Target, a DUF1330 domain-containing protein from Bacteroidota: MLYYTQVVFVKQGQEDAFHAFEDQVLPLLQQYRGELIYRVRPAESSVITTTMGLPYEIHLVTFPTRADFEAYRDDPQRRQYMGLKDQSIERVILIEGTAL

Starting nanobody (VHH): EVQLVESGGGVVQPGGSLRLSCAASGFTLSKDSMYWYRQAAGIERELIASISPEGVIYYVKSVKGRFTISRDNSENTMYLQMNSLRAEDTGLYYCAKERIETYGGGLLEVDFGDYWGQGTLVTVSS

Computed backbone of the complex, before any changes:
Amino acid sequence: MLYYTQVVFVKQGQEDAFHAFEDQVLPLLQQYRGELIYRVRPAESSVITTTMGLPYEIHLVTFPTRADFEAYRDDPQRRQYMGLKDQSIERVILIEGTAL
Amino acid sequence: EVQLVESGGGVVQPGGSLRLSCAASGFTLSKDSMYWYRQAAGIERELIASISPEGVIYYVKSVKGRFTISRDNSENTMYLQMNSLRAEDTGLYYCAKERIETYGGGLLEVDFGDYWGQGTLVTVSS
Repeated sequence: MLYYTQVVFVKQGQEDAFHAFEDQVLPLLQQYRGELIYRVRPAESSVITTTMGLPYEIHLVTFPTRADFEAYRDDPQRRQYMGLKDQSIERVILIEGTAL
Repeated sequence: EVQLVESGGGVVQPGGSLRLSCAASGFTLSKDSMYWYRQAAGIERELIASISPEGVIYYVKSVKGRFTISRDNSENTMYLQMNSLRAEDTGLYYCAKERIETYGGGLLEVDFGDYWGQGTLVTVSS
């Protein structure tokens, strides 16, 4: 089981486009045995220390294998929405991990 | 610096053909997944074709059988051969690739979105 932490930074004023992107792509996770475990939108006051800027959302997502994750990322339906992603997302930090 | 430059657009009659080019610089085109998108006026960009480094090809249903994606690694250029063009194929055509930076020995990625060209206009009219 692989665990993917995503730290999402959204362009100022583009939050609605980001939500539209999420509404389209997050439901596709389960087609690749993916699961959204944790999705949080922290208030600015909740961010105690950062050297990376203020995140808009933080996700924890699981996939059984890296191949499942890569198939999700490359899914043509998901790729349809890259216009919304580029309009809205400044950057996403992705960390791959495993349980101890 | 990564750049993508589309060319080959123009005005054609229905049933006609055009060949689009996506000239790449700042990276080796054959080592990345590459994408063709199109955008009709007033709607979002639509993915129409892609090619992976391994040569795996995807076409959206509306263009499958009429469009052919290819690449010439010696010219660092991707192509889209468009045959049997229809009025609904009218739009601005873009090539794209992912902009991902890798750190920490591959365990950390930063995804900045995609690189896009400026687009090339295709008009199908009688």

The site combined a target strand, Glu90 to Glu96, with a helical surface carrying Arg73, Asp74, Pro76, Arg79, Met82, Lys85 and Asp86. The binder's CDR3 ran along the strand, its Leu107, Glu109 and Asp111 making backbone hydrogen bonds to target Glu96, Leu94 and Val92. CDR1, CDR2 and framework residues met the helical surface. Numbering is sequential along each chain and follows no antibody scheme.

All structures and binding outcomes here were predicted by computer, and none came from an experiment. Each design was built on and compared with the template, meaning the best design so far.

## Design 1

The predicted binding call for Tyr35Asp, Leu108Phe and Asp111Tyr was essentially no change, so the starting template stayed. In CDR1, Asp35 replaced packing against target Arg79 with a salt bridge, while framework Tyr37 lost its hydrogen bonding to that arginine. Phe108 lay on target Ile95 as leucine had. Tyr111 traded a salt bridge to target Lys85 for packing against Lys85, Ile89 and Val92. Gains and losses may have cancelled.

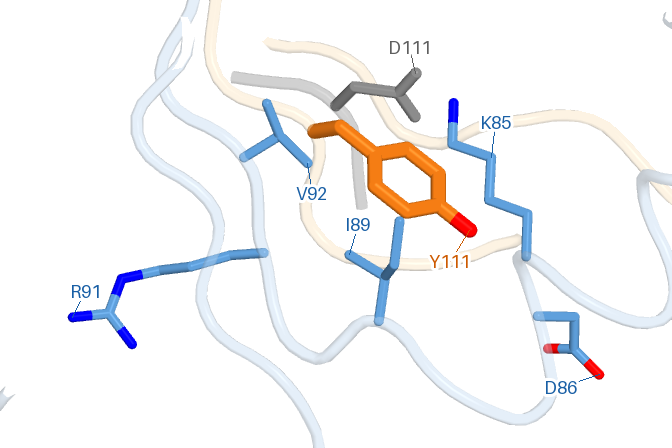
Asp111Tyr, with the old side chain in gray, the new one in orange, and target residues including Lys85, Ile89 and Val92 in blue. Each close-up shows one of several predicted models, with close polar atoms joined by dashes; the description keeps to bonds found in a majority of the models.

## Design 2

Glu109Tyr, Val110Met and Gly113Asn were predicted to make a looser binder than the template. In CDR3, Glu109 had formed a salt bridge with target Arg73, Val110 had rested on target Arg91 and Ile93, and Gly113 had grazed target Asp86. The variant could not be placed reliably, so the lost charge pair was only one possible cause.

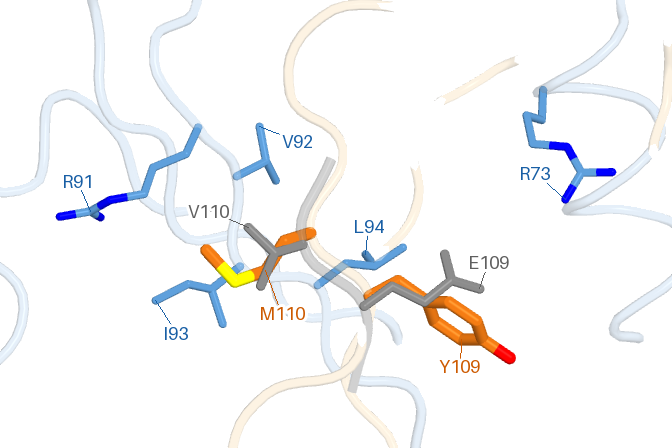
Glu109Tyr and Val110Met beside target Arg73, Arg91, Ile93 and Leu94.

## Design 3

With Tyr58Arg, the modelled binder appeared to hold the target less tightly. The CDR2 tyrosine had lain against target Pro76, whereas arginine hydrogen-bonded to the backbone of target Asp74. Binder Leu47 also lost contact with Pro76. Aromatic rings stack well on proline, and the new hydrogen bond probably did not repay the lost packing.

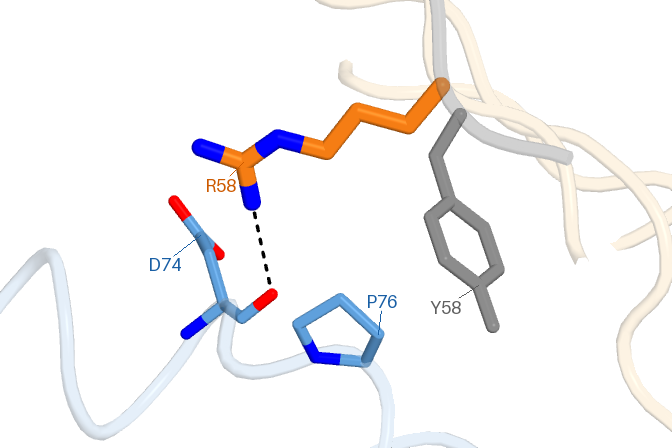
Tyr58Arg with target Asp74 and Pro76.

## Design 4

The computed call for Ile100Leu, Asp111Ser and Asp114Tyr was a large loss. Ile100 had only brushed target Arg73, but Asp111 and Asp114 had formed salt bridges with target Lys85 and Arg79, respectively. Removing these CDR3 charges without adequate replacement contacts may have been costly, though there was no dependable structure to check.

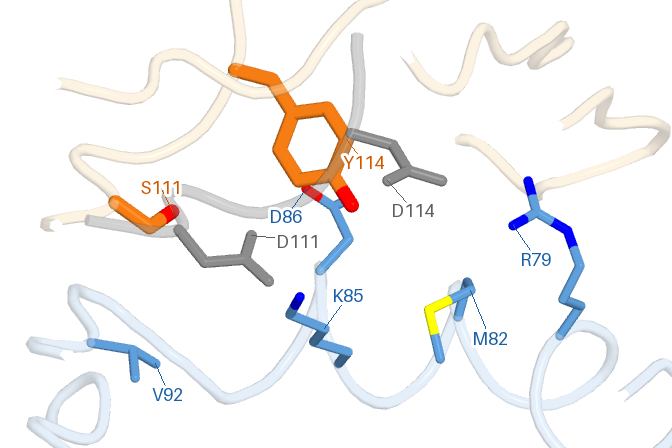
Asp111Ser and Asp114Tyr near target Arg79, Lys85 and Asp86.

## Design 5

Leu108Trp alone was expected to make a far looser binder. Leucine had sat against target Ile95, between CDR3 residues that paired with the target backbone. The prediction left the new binding mode uncertain, but the bulky indole was plausibly harder to accommodate beside the paired strands.

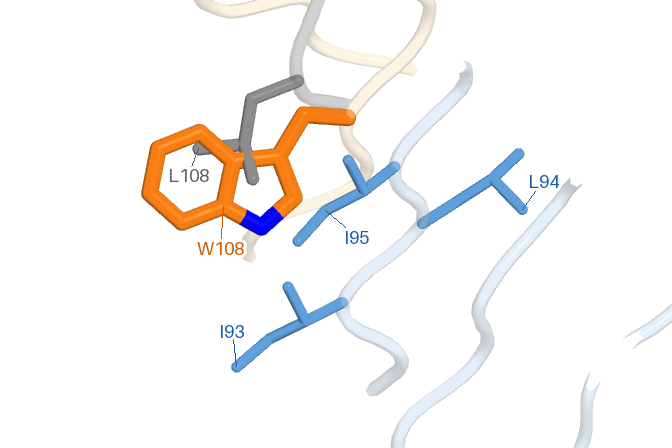
Leu108Trp alongside target Ile93, Leu94 and Ile95.

## Design 6

With Tyr35Ala, Tyr58Phe and Glu109Arg, predicted binding was much weaker, and no trustworthy complex emerged. Ala35 removed the ring that had met target Arg79, while Phe58 kept the ring that had met target Pro76. Arg109 put a positive charge where glutamate had paired with target Arg73. Repulsion was a reasonable suspect, but it was not tested separately.

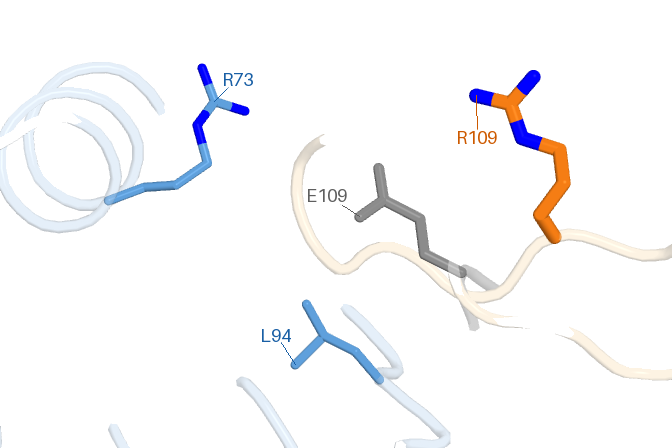
Glu109Arg with target Arg73 and Leu94.

## Design 7

For Tyr35Gln, Asp111Gln and Asp114Arg, the prediction was a heavy loss. The mutations removed the ring and the acid that had engaged target Arg79, along with the acid paired with target Lys85. A more positive CDR3 may have suited that arrangement poorly, but the variant's position was too uncertain to tell.

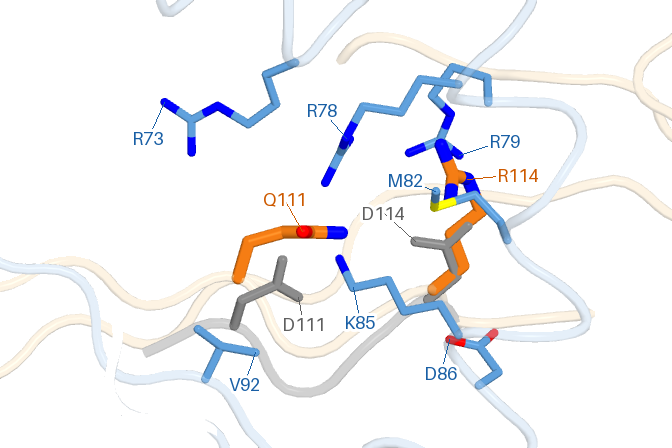
Asp114Arg and Asp111Gln laid onto the template's pose, near target Arg79, Lys85 and Asp86.

## Design 8

Asp111Tyr by itself was predicted to make a tighter binder, and this became the template. Position 111 kept its backbone hydrogen bond to target Val92 and exchanged the salt bridge with target Lys85 for packing on Lys85, Ile89 and Val92. Covering those nonpolar groups, including lysine's carbon chain, was probably worth more than the charge pair.

The binder also shifted. Its Tyr35 moved from target Arg79 to Met82, its Tyr37 left Arg79 for Asp86, and its Arg45 formed a salt bridge with Asp86. In hindsight, the other mutations of design 1 had apparently offset the tyrosine's benefit.

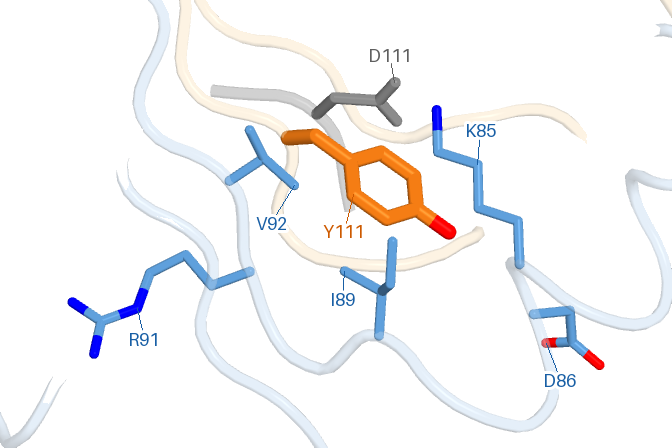
Asp111Tyr among target Lys85, Ile89 and Val92.

## Design 9

With Leu107Ser, Tyr111Trp and Asp114Phe, the modelled binder appeared to bind about as tightly, and the template was kept. Ser107 preserved the backbone bond to target Glu96 but lost the packing there. Trp111 covered the same patch as tyrosine. Phe114 replaced an acid close to target Asp86 with a ring against Met82 and Asp86. Any benefit may have been offset by the loss of salt bridges from binder Arg45 to target Asp86 and from binder Glu109 to target Arg73.

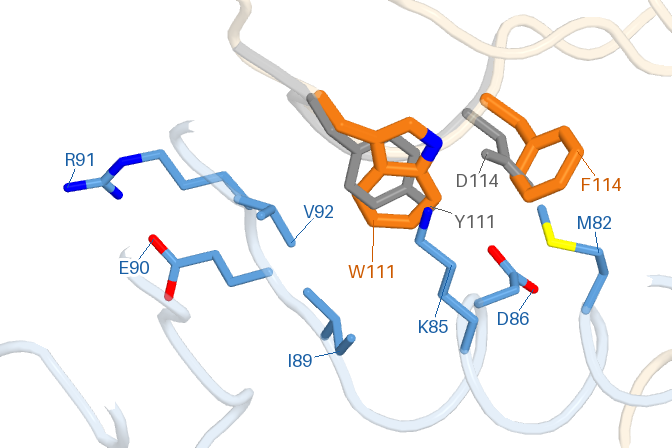
Tyr111Trp and Asp114Phe with target Met82, Lys85, Asp86, Ile89 and Val92.

## Design 10

The computed call for Glu109Asp, Tyr111Leu and Gly113Ile was a large loss, with no reliable placement on the target. Aspartate kept the charge but had less reach toward target Arg73, and leucine removed the ring from target Lys85, Ile89 and Val92. Isoleucine added bulk where glycine had skimmed target Glu90. Any of these could have disturbed CDR3.

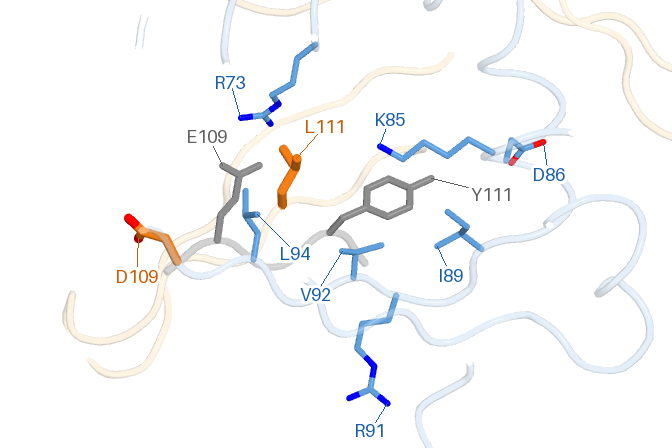
Tyr111Leu and Glu109Asp overlaid on the template's pose, with target Arg73, Lys85, Ile89 and Leu94.

## Design 11

Leu107Tyr, Leu108Trp and Glu109Ile were predicted to loosen binding greatly. Backbone pairing survived, with Tyr107 against target Glu96 and Trp108 on target Ile95, which the template's Leu108 had touched only lightly. Ile109 still contacted target Leu94 but could not form the salt bridge to Arg73. That loss was a likely contributor, as was the tryptophan that had fared badly alone.

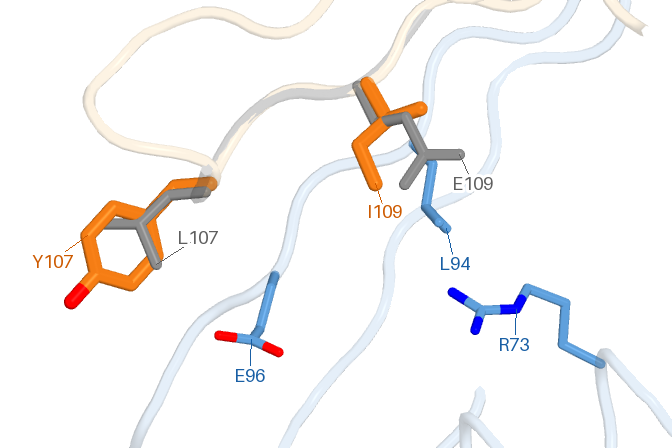
Glu109Ile and Leu107Tyr beside target Arg73, Leu94 and Glu96.

## Design 12

With Glu98Asp, Leu107Lys and Tyr111Trp, the binder was computed to bind less tightly. In CDR3, the shorter Asp98 lost glutamate's salt bridge to target Lys85. Lys107 paired with target Glu96 but also approached the positive Arg66, while Trp111 added contact with target Arg91. Binder Arg45 lost its bridge to target Asp86. Poorer electrostatics overall may have outweighed the extra packing.

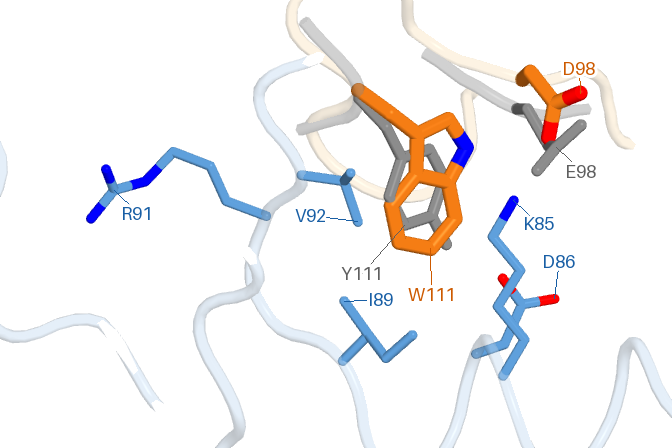
Tyr111Trp and Glu98Asp near target Lys85, Ile89, Arg91 and Val92.

## Design 13

The predicted call for Tyr35Phe, Val56Asp and Gly113Ala was a steep loss. In CDR2, Val56 had rested on target Pro76, whereas aspartate found no lasting partner. The binder shifted, taking position 35 from target Met82 to Arg79 and the light contact of position 113 from target Glu90 to Asp86. Framework contacts with target Met82 and Asp86 gave way to ones resembling the start. Undoing the template's fit may have mattered, though no single mutation could be blamed.

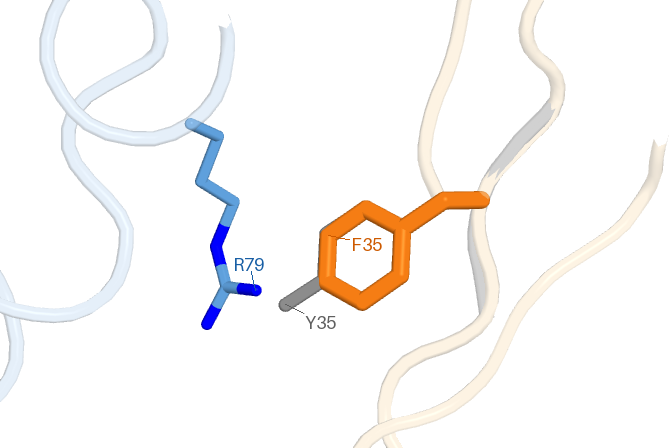
Tyr35Phe beside target Arg79, with the old binder laid onto the new pose.

## Design 14

Tyr35Leu, Val56Phe and Gly113Arg were expected to give a much looser binder, and its orientation remained unresolved. The first two mutations reshaped side chains that had fitted against target Met82 and Pro76. The third put a long, charged residue near target Glu90, where CDR3 may have needed glycine's small size or flexibility.

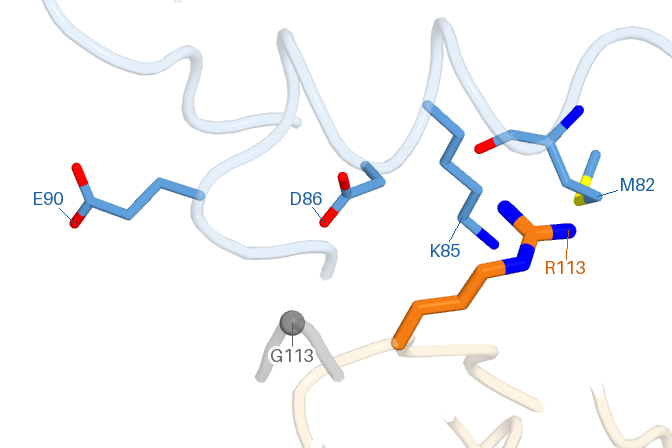
Gly113Arg superimposed on the template's pose, with target Met82, Lys85, Asp86 and Glu90.

## Design 15

With Ser50Gly, Val110Asp and Asp114Arg, modelled binding was far weaker, and the geometry was unreliable. Gly50 removed a CDR2 side chain that had contacted target Arg79. Asp110 put a charge where valine had covered target Arg91 and Ile93, probably a poor exchange because aspartate is costly to bury and less suited to strands. Arg114 could in principle have complemented target Asp86, but any such benefit was hidden.

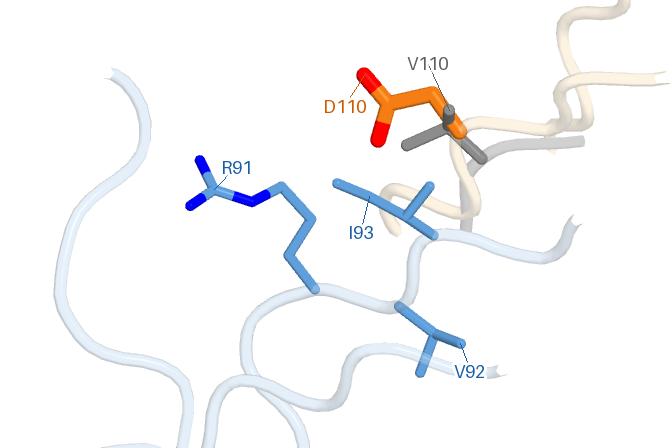
Val110Asp with target Arg91, Val92 and Ile93.

## Design 16

The computed verdict on Tyr35Val, Ile57Trp and Phe112Trp was a large loss. Valine shortened the side chain that had reached target Met82. Tryptophan enlarged both CDR2 position 57, which had lacked a stable target contact, and CDR3 position 112, which had leaned on target Arg91. Without a credible model of the complex, the cause stayed open.

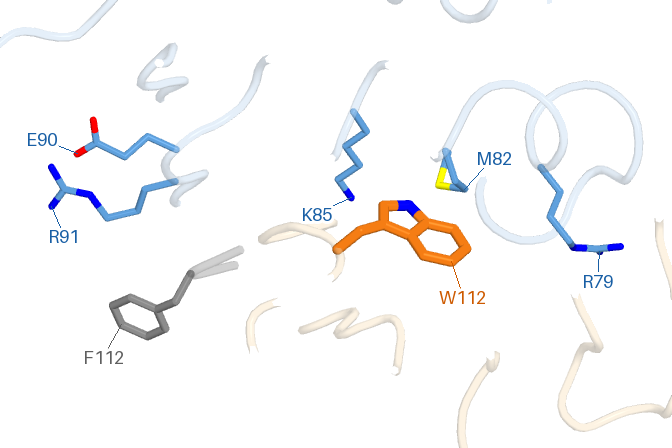
Phe112Trp laid onto the template's pose, near target Lys85, Glu90 and Arg91.

## Design 17

Leu108Ile, Tyr111Trp and Phe112Thr left predicted binding neither clearly tighter nor looser, so none was carried forward. Ile108 made fuller contact with target Ile95. Trp111 extended onto target Arg91 as the smaller Thr112 largely withdrew from it, and binder Tyr37 and Arg45 lost their contacts with target Asp86. The ring at 112 seemed dispensable, at least in this company.

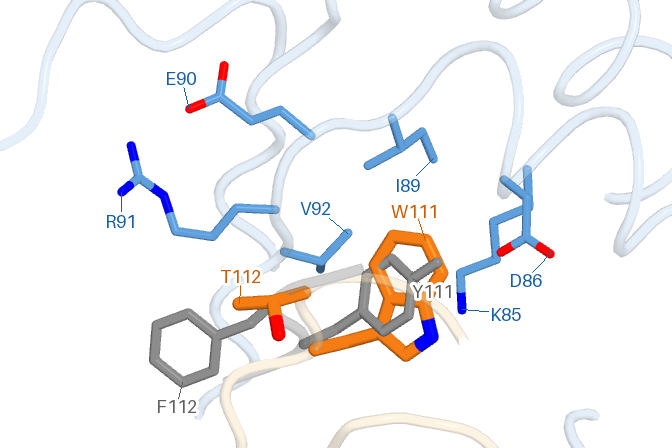
Tyr111Trp and Phe112Thr among target Lys85, Ile89, Glu90 and Arg91.

## Design 18

With Glu54Ala, Ile57Leu and Asp114Lys, the modelled binder appeared to bind more tightly, and all three mutations entered the template. Ala54 removed a CDR2 acid close to target Asp74, and binder Ser52 gained a hydrogen bond to that aspartate. Lys114 turned a like-charge approach to target Asp86 into a salt bridge, replacing the one from binder Arg45, and binder Tyr37 hydrogen-bonded there too. Leu57 only grazed target Pro76. Relief of repulsion was the simplest reading, although the mutations were not separated.

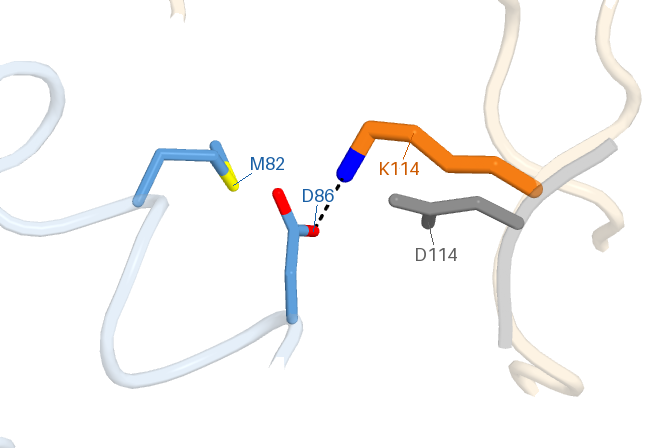
Asp114Lys with target Met82 and Asp86.

## Design 19

The predicted call for Leu107Tyr, Leu108Ile and Phe112Ser was a gain, and these mutations were kept. Tyr107 retained the backbone bond and packing with target Glu96, and Ile108 stayed on target Ile95. Ser112 gave up packing on target Arg91 and merely brushed Glu90. The contacts did not explain the gain, though tyrosine and isoleucine both favor strand conformations and may have steadied CDR3.

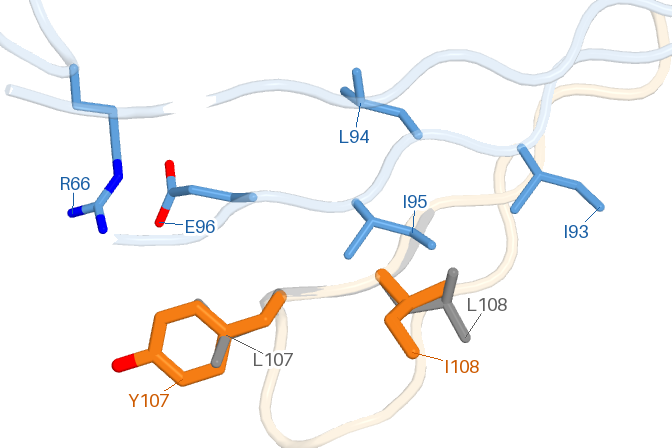
Leu107Tyr and Leu108Ile beside target Arg66, Ile95 and Glu96.

## What the target wanted

Design 19 was the best overall and was predicted to bind far better than the start. It carried Glu54Ala, Ile57Leu, Leu107Tyr, Leu108Ile, Asp111Tyr, Phe112Ser and Asp114Lys.

Its sequence: EVQLVESGGGVVQPGGSLRLSCAASGFTLSKDSMYWYRQAAGIERELIASISPAGVLYYVKSVKGRFTISRDNSENTMYLQMNSLRAEDTGLYYCAKERIETYGGGYIEVYSGKYWGQGTLVTVSS

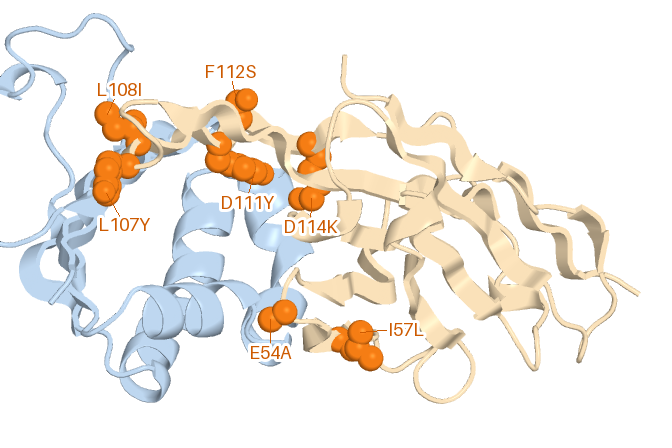
The final complex, with the target pale blue, the binder pale orange and side chains that differ from the start as orange spheres.

The predictions favored a CDR3 paired backbone to backbone with the target strand from Val92 to Glu96. The clearest side-chain preference was tyrosine over aspartate at binder position 111, covering target Lys85, Ile89 and Val92. Beside it, they favored leucine or isoleucine at 108 on target Ile95, glutamate at 109 for target Arg73, and valine at 110 on target Arg91 and Ile93. Binder positions 107 and 112 were more permissive.

On the helical surface, the favored binder matched charges, with Glu98 facing target Lys85, Lys114 facing target Asp86 and a neutral residue at 54 near target Asp74. It also kept its tyrosines, with Tyr35 on target Arg79 and Met82, Tyr37 bonded to target Asp86, and Tyr58 joining Val56 over target Pro76.

Single mutations argued directly against tryptophan at binder position 108 and arginine at 58. Every design that replaced binder Val56, Glu109, Val110 or Gly113 also lost predicted affinity. Those replacements always came with other mutations, so the evidence was less direct, but the predictions favored leaving all four alone.